Side-chain substitutions in a minibinder directed at a DUF86 domain-containing protein

A surface that mixes nonpolar side chains with lysine, arginine and glutamate poses a chemical problem: a binder must cover the oily parts without stripping water from charges it cannot compensate. The target here, a DUF86 domain-containing protein from Nitrososphaerota, presents such a surface across helices and loops. All structures, and the effect of every sequence change, are computed predictions rather than measurements.

Target sequence: MGKKAPMWAPSKKELEKILEVDNVHELFLVGQVCIERILEKILEKKFNIPLEALDDPMIMWSQKYLILEKSGLLKGSVKKNVRLINSIRNRYAHRLKPDEKAIENNIRELDYLGASIIGIKCTKFEKYRVCVISTFSALEKMLKK

Starting 64-residue binder: PSDEERKENFQEAVEELVKEHGVTDEELEEVKEYVREVSGEPSPLEFARKLPYYLVYFIPPNFV

Each trial makes one substitution in the baseline, the best binder so far, and is judged against it.

Trial 1, K50L in the binder's third helix, is predicted to strengthen binding. Lys50 forms a salt bridge with target Glu16 and rests against target Leu19; leucine keeps only the latter contact. Elsewhere, binder Tyr53, Tyr57 and Pro61 gain contacts while Tyr34 loses some. A nonpolar neighbor for Leu19 may be worth more than the ion pair. K50L enters the baseline.

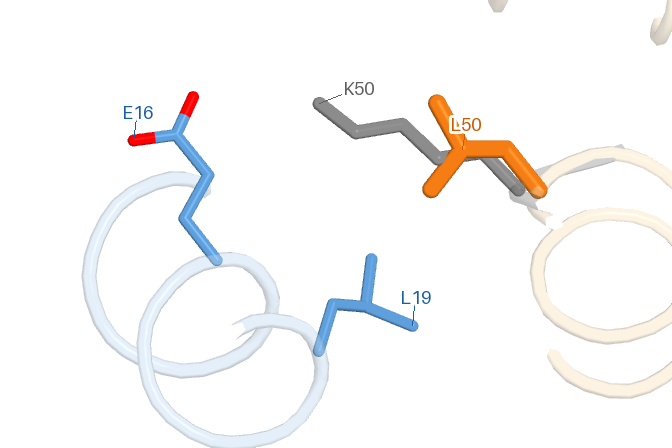
K50L beside target Glu16 and Leu19, with the old side chain in gray, the new one in orange and target residues in blue. Each close-up shows one of several predicted models, with close polar atoms joined by dashes; the text counts only contacts that most of the models share.

In trial 2, F10Q in the first helix is predicted to impair binding severely. Phe10 lies against target Cys122 and Glu126, whereas the glutamine variant cannot be placed reliably on the target. A flexible, polar amide probably cannot replace the ring's broad packing surface, and Phe10 stays.

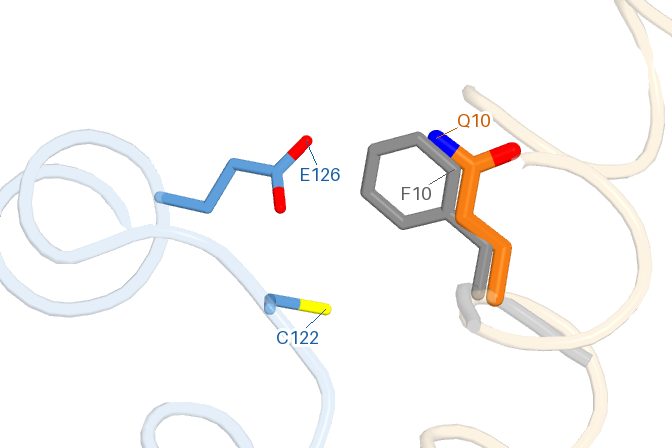
F10Q with target Cys122 and Glu126.

Trial 3, F63V at the end of the third helix, is predicted to be harmless but no help. Phe63 contacts target Ser77, Val78, Ser134 and Ala138, while valine only grazes target Leu113. The ring's contacts thus seem to contribute little. The baseline is unchanged.

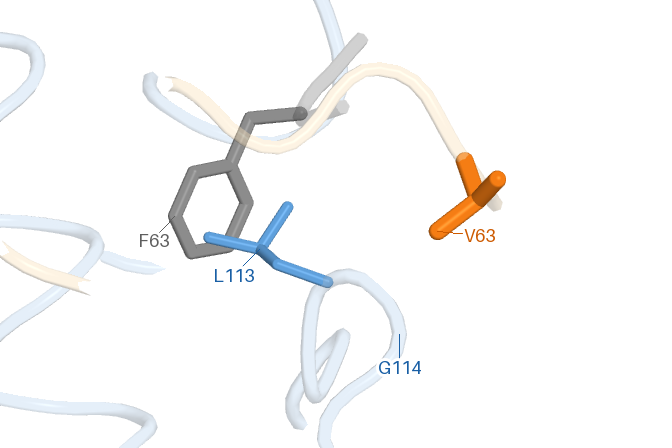
F63V with target Leu113 and Gly114, the old binder superimposed on the new pose.

Weaker binding is predicted for N9Q, in the first helix, in trial 4. Asn9 touches target Lys121 and hydrogen-bonds to its backbone. Glutamine keeps the contact but loses the bond, perhaps because its extra methylene carries the amide too far. Asn9 is retained.

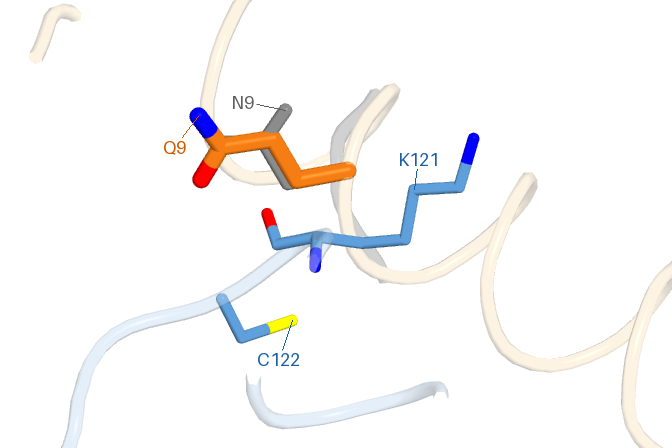
N9Q with target Lys121 and Cys122.

Trial 5, P60V in the third helix, is predicted to improve binding. Pro60 leans on target Lys141; valine instead meets target Ser134, Ser137 and Ala138 and makes a backbone hydrogen bond to Lys141. The binder also shifts, bringing its Ala13 and Glu16 against target Ile120 and hydrogen-bonding its Glu30 to target Trp8. The benefit may come from both local packing and this repositioning. P60V is carried forward.

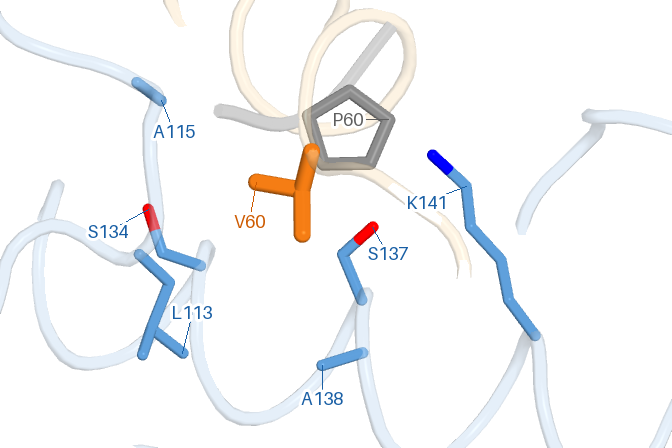
P60V with target Ser134, Ser137, Ala138 and Lys141 among the residues drawn.

Y53Q, in trial 6, is predicted to be very harmful. From the third helix, Tyr53 covers target Leu19, Arg129, Val130 and Ile133 and hydrogen-bonds to Arg129. No dependable binding arrangement emerges with glutamine, which can form hydrogen bonds but is presumably too small and polar for this largely nonpolar patch. The substitution is discarded.

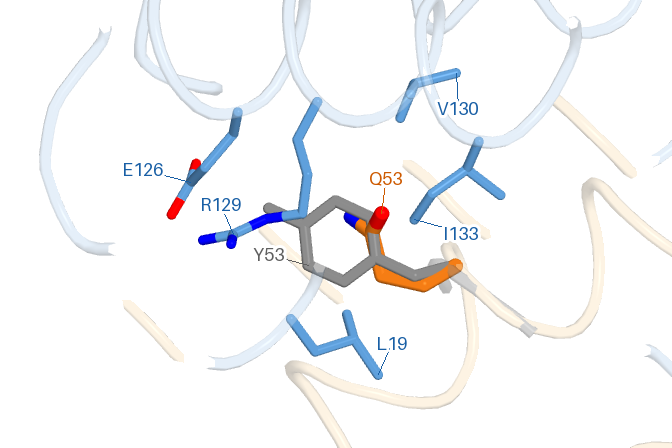
Y53Q with target Leu19, Glu126, Arg129, Val130 and Ile133.

Trial 7, Y34W in the second helix, is predicted to weaken binding greatly. In this baseline, Tyr34 lies along target Pro6, Trp8, Ala9 and Pro10 and hydrogen-bonds to the Pro10 backbone. Tryptophan reaches target Lys4 and Ala5 but leaves Pro10, and binder Ala13, Glu16 and Tyr54 also lose packing. The larger ring may disturb the fit well beyond its own position, and Tyr34 stays.

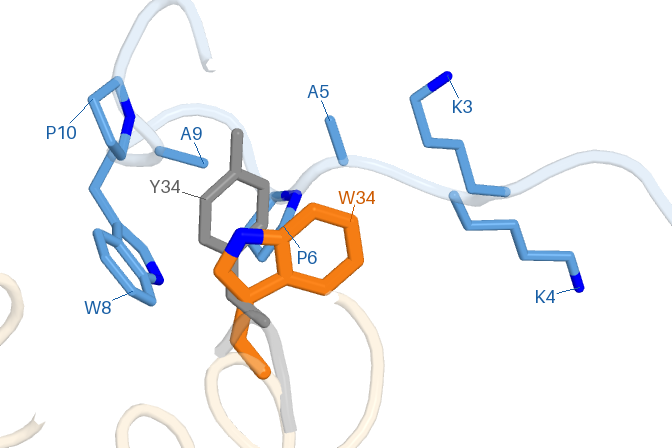
Y34W with the target segment from Lys3 to Pro10.

In trial 8, P61F in the third helix is predicted to be helpful. Pro61 by now only brushes target Leu113. Phenylalanine settles against target Met7, Trp8, Glu140, Lys141 and Lys144, with a backbone hydrogen bond to target Ser137. The ring appears to bridge the target's N-terminal loop and a helix, where even charged side chains offer hydrocarbon stems for packing. P61F joins the baseline.

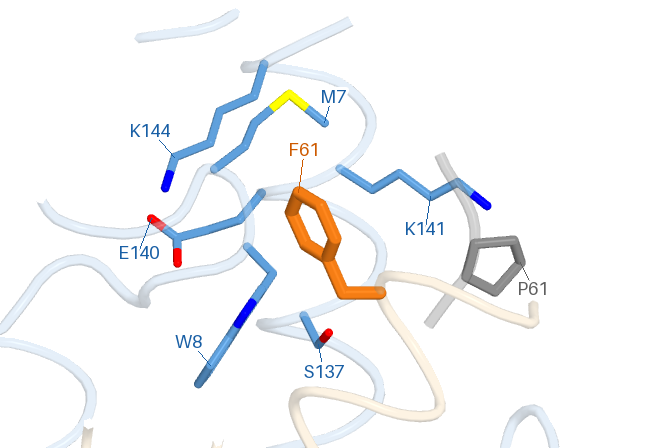
P61F with target Met7, Trp8, Ser137, Glu140, Lys141 and Lys144, the old binder superimposed on the new pose.

Trial 9, F10L in the first helix, is predicted to impair binding. Phe10 now contacts target Ile118, Cys122, Glu126 and Val130, but leucine scarcely reaches Glu126. Together with F10Q, this suggests that nonpolar character alone is insufficient and that the ring's size and shape matter. Phe10 is again retained.

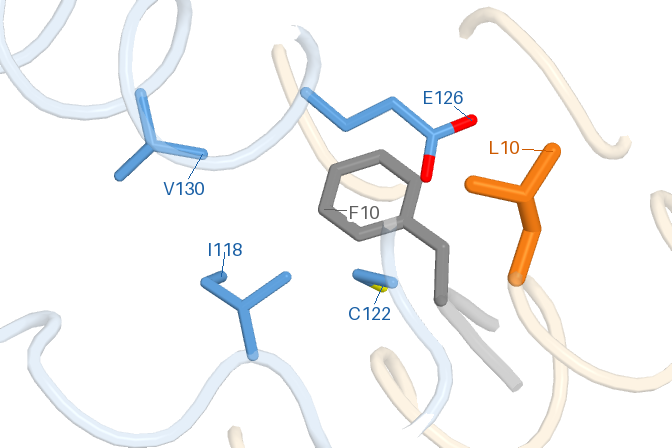
F10L with target Ile118, Cys122, Glu126 and Val130.

R49I, the third-helix substitution of trial 10, is predicted to be harmful. Arg49 hydrogen-bonds to the backbone of target Leu19, whereas isoleucine makes no persistent contact. The shorter side chain has no hydrogen-bond donor, which plausibly explains the loss. The baseline keeps Arg49.

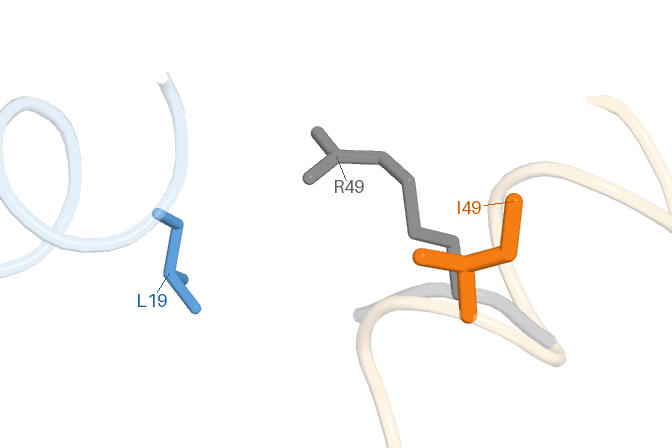
R49I with target Leu19.

For Y53E in trial 11, the prediction is much weaker binding. Glutamate forms a salt bridge with target Arg129 and still touches Val130, but it gives up tyrosine's contacts with target Leu19 and Ile133 and sits near the like charge of target Glu126. The binder shifts as well. As with Y53Q, loss of the ring is the likely cause, and an ion pair does not make up for it. Tyr53 stays.

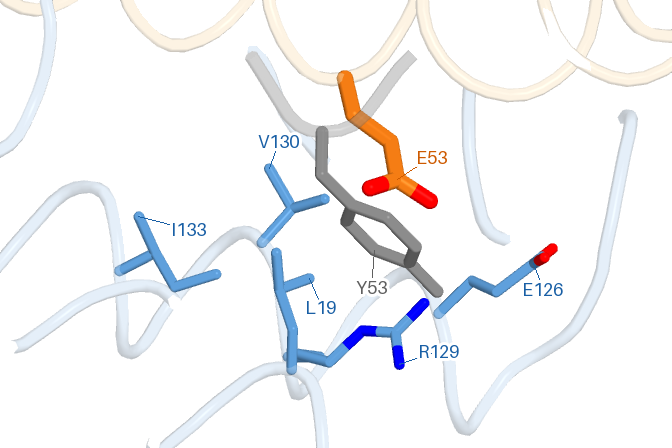
Y53E with target Leu19, Glu126, Arg129, Val130 and Ile133.

Trial 12, F61A, is predicted to impair binding sharply. Of the target residues around Phe61, alanine reaches only Trp8. This suggests that the earlier gain at this position comes from adding the ring, and not merely from removing proline. Phe61 remains.

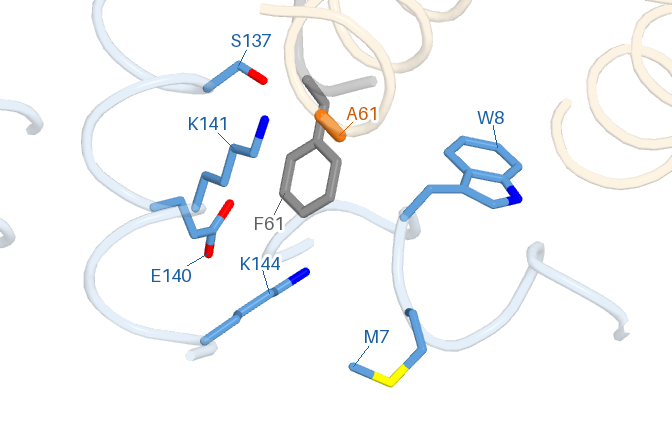
F61A with target Met7, Trp8, Ser137, Glu140, Lys141 and Lys144.

In trial 13, Y57W in the third helix is predicted to be highly harmful. Tyr57 sits among target Trp8, Pro10, Ile133, Phe136, Ser137 and Glu140 and hydrogen-bonds to Glu140. Tryptophan keeps these neighbors, adds target Leu15, and trades the Glu140 bond for side-chain bonds to Ser137 and the Trp8 backbone. Binder Arg49 and Tyr54, however, both lose hold of target Leu19. The bulkier ring may unseat the helix despite its rich local contacts, and it is not adopted.

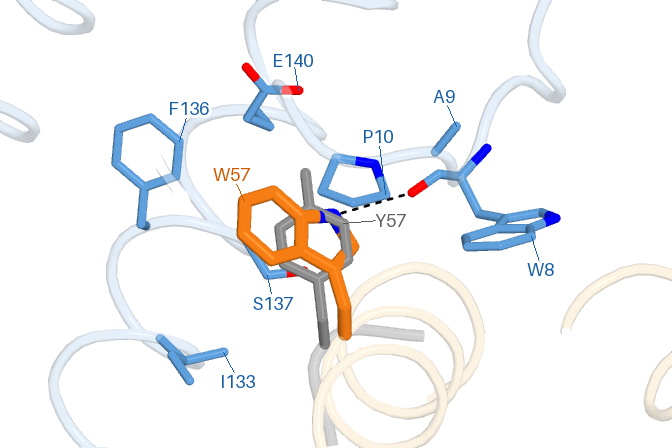
Y57W with target Trp8, Ala9, Pro10, Ile133, Phe136, Ser137 and Glu140.

Trial 14, E46S in the third helix, is predicted to weaken binding. Neither glutamate nor serine touches the target consistently, and binder Leu45 even gains a contact with target Leu19. The contacts do not explain this result. Glu46 is kept.

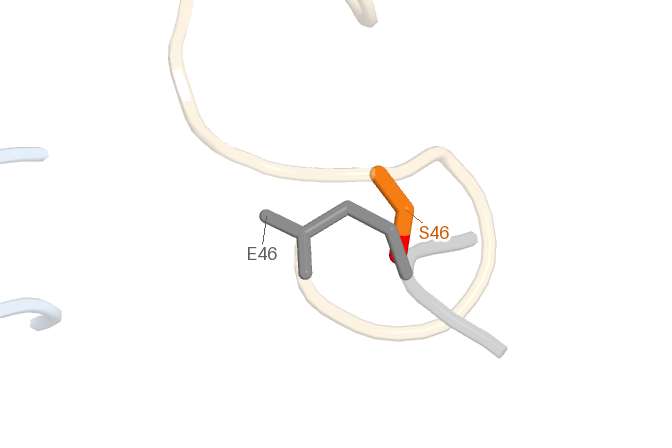
E46S, with no target residue near enough to be drawn.

Y54E, in trial 15, is predicted to weaken binding drastically. Tyr54, in the third helix, lies on target Pro10, Leu15 and Leu19, while the glutamate variant has no reliably modelled position. Burying a carboxylate against these nonpolar residues would probably be costly. The baseline is unchanged.

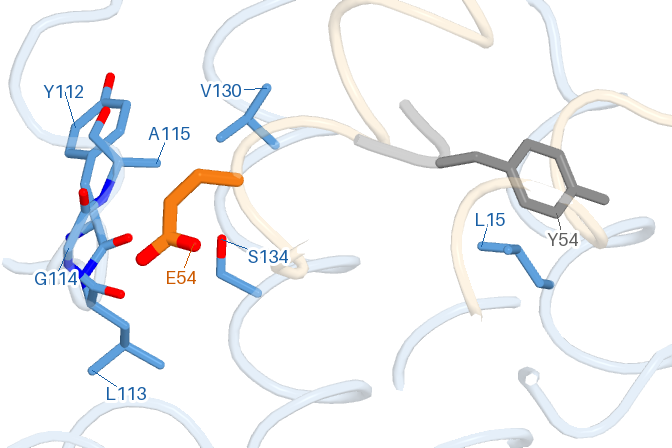
Y54E superimposed on the earlier design's pose, with target residues including Leu15, Tyr112, Leu113, Val130 and Ser134.

Trial 16, P52F in the third helix, is predicted to strengthen binding. Pro52 has no lasting target contact in this baseline, whereas phenylalanine takes over target Cys122 and Val130 from binder Phe10. Binder Glu16 and Leu17 also come against target Ile120, although Leu17 leaves target Ala115. Better coverage of this nonpolar patch may account for the gain, as may the removal of a proline from a helix. P52F is adopted.

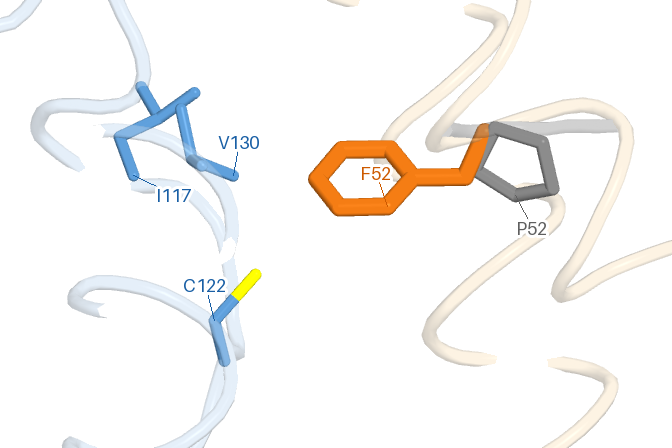
P52F with target Ile117, Cys122 and Val130.

The best design overall is K50L/P52F/P60V/P61F. It is predicted to bind far better than the starting binder, and its interface is modelled with confidence.

Final sequence: PSDEERKENFQEAVEELVKEHGVTDEELEEVKEYVREVSGEPSPLEFARLLFYYLVYFIVFNFV

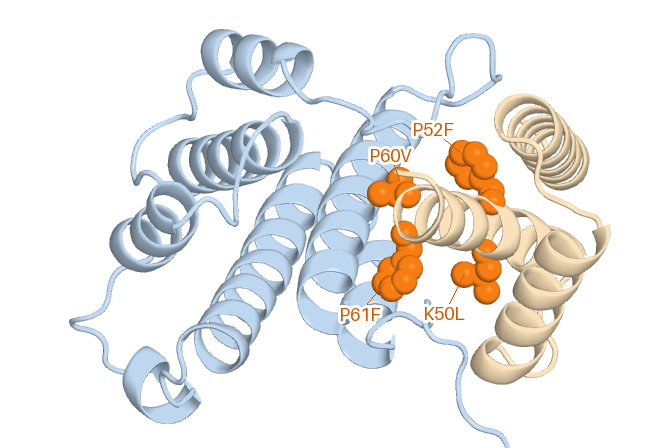
The whole final complex, with the target in pale blue, the binder in pale orange and the side chains that differ from the start as orange spheres.

The predictions favor a binder whose third helix lays aromatic rings across the target's nonpolar patches. Binder Tyr53 covers target Leu19, Val130 and Ile133 while hydrogen-bonding to Arg129, binder Tyr54 covers target Pro10, Leu15 and Leu19, and binder Tyr57 and Phe61 lie between the target's Trp8 loop and its Glu140 helix. Phenylalanine is also favored at binder positions 10 and 52, tyrosine at 34, and aliphatic side chains at 50 and 60. Binder Asn9 and Arg49 are preferred to the replacements tried, possibly for their reach to the target backbone, although only Arg49 retains that hydrogen bond in the final model. Position 63 tolerates a smaller residue, and Glu46 is preferred to serine for no evident reason. The predictions disfavor smaller, polar or charged replacements for the central rings, and equally disfavor enlarging Tyr34 or Tyr57 to tryptophan.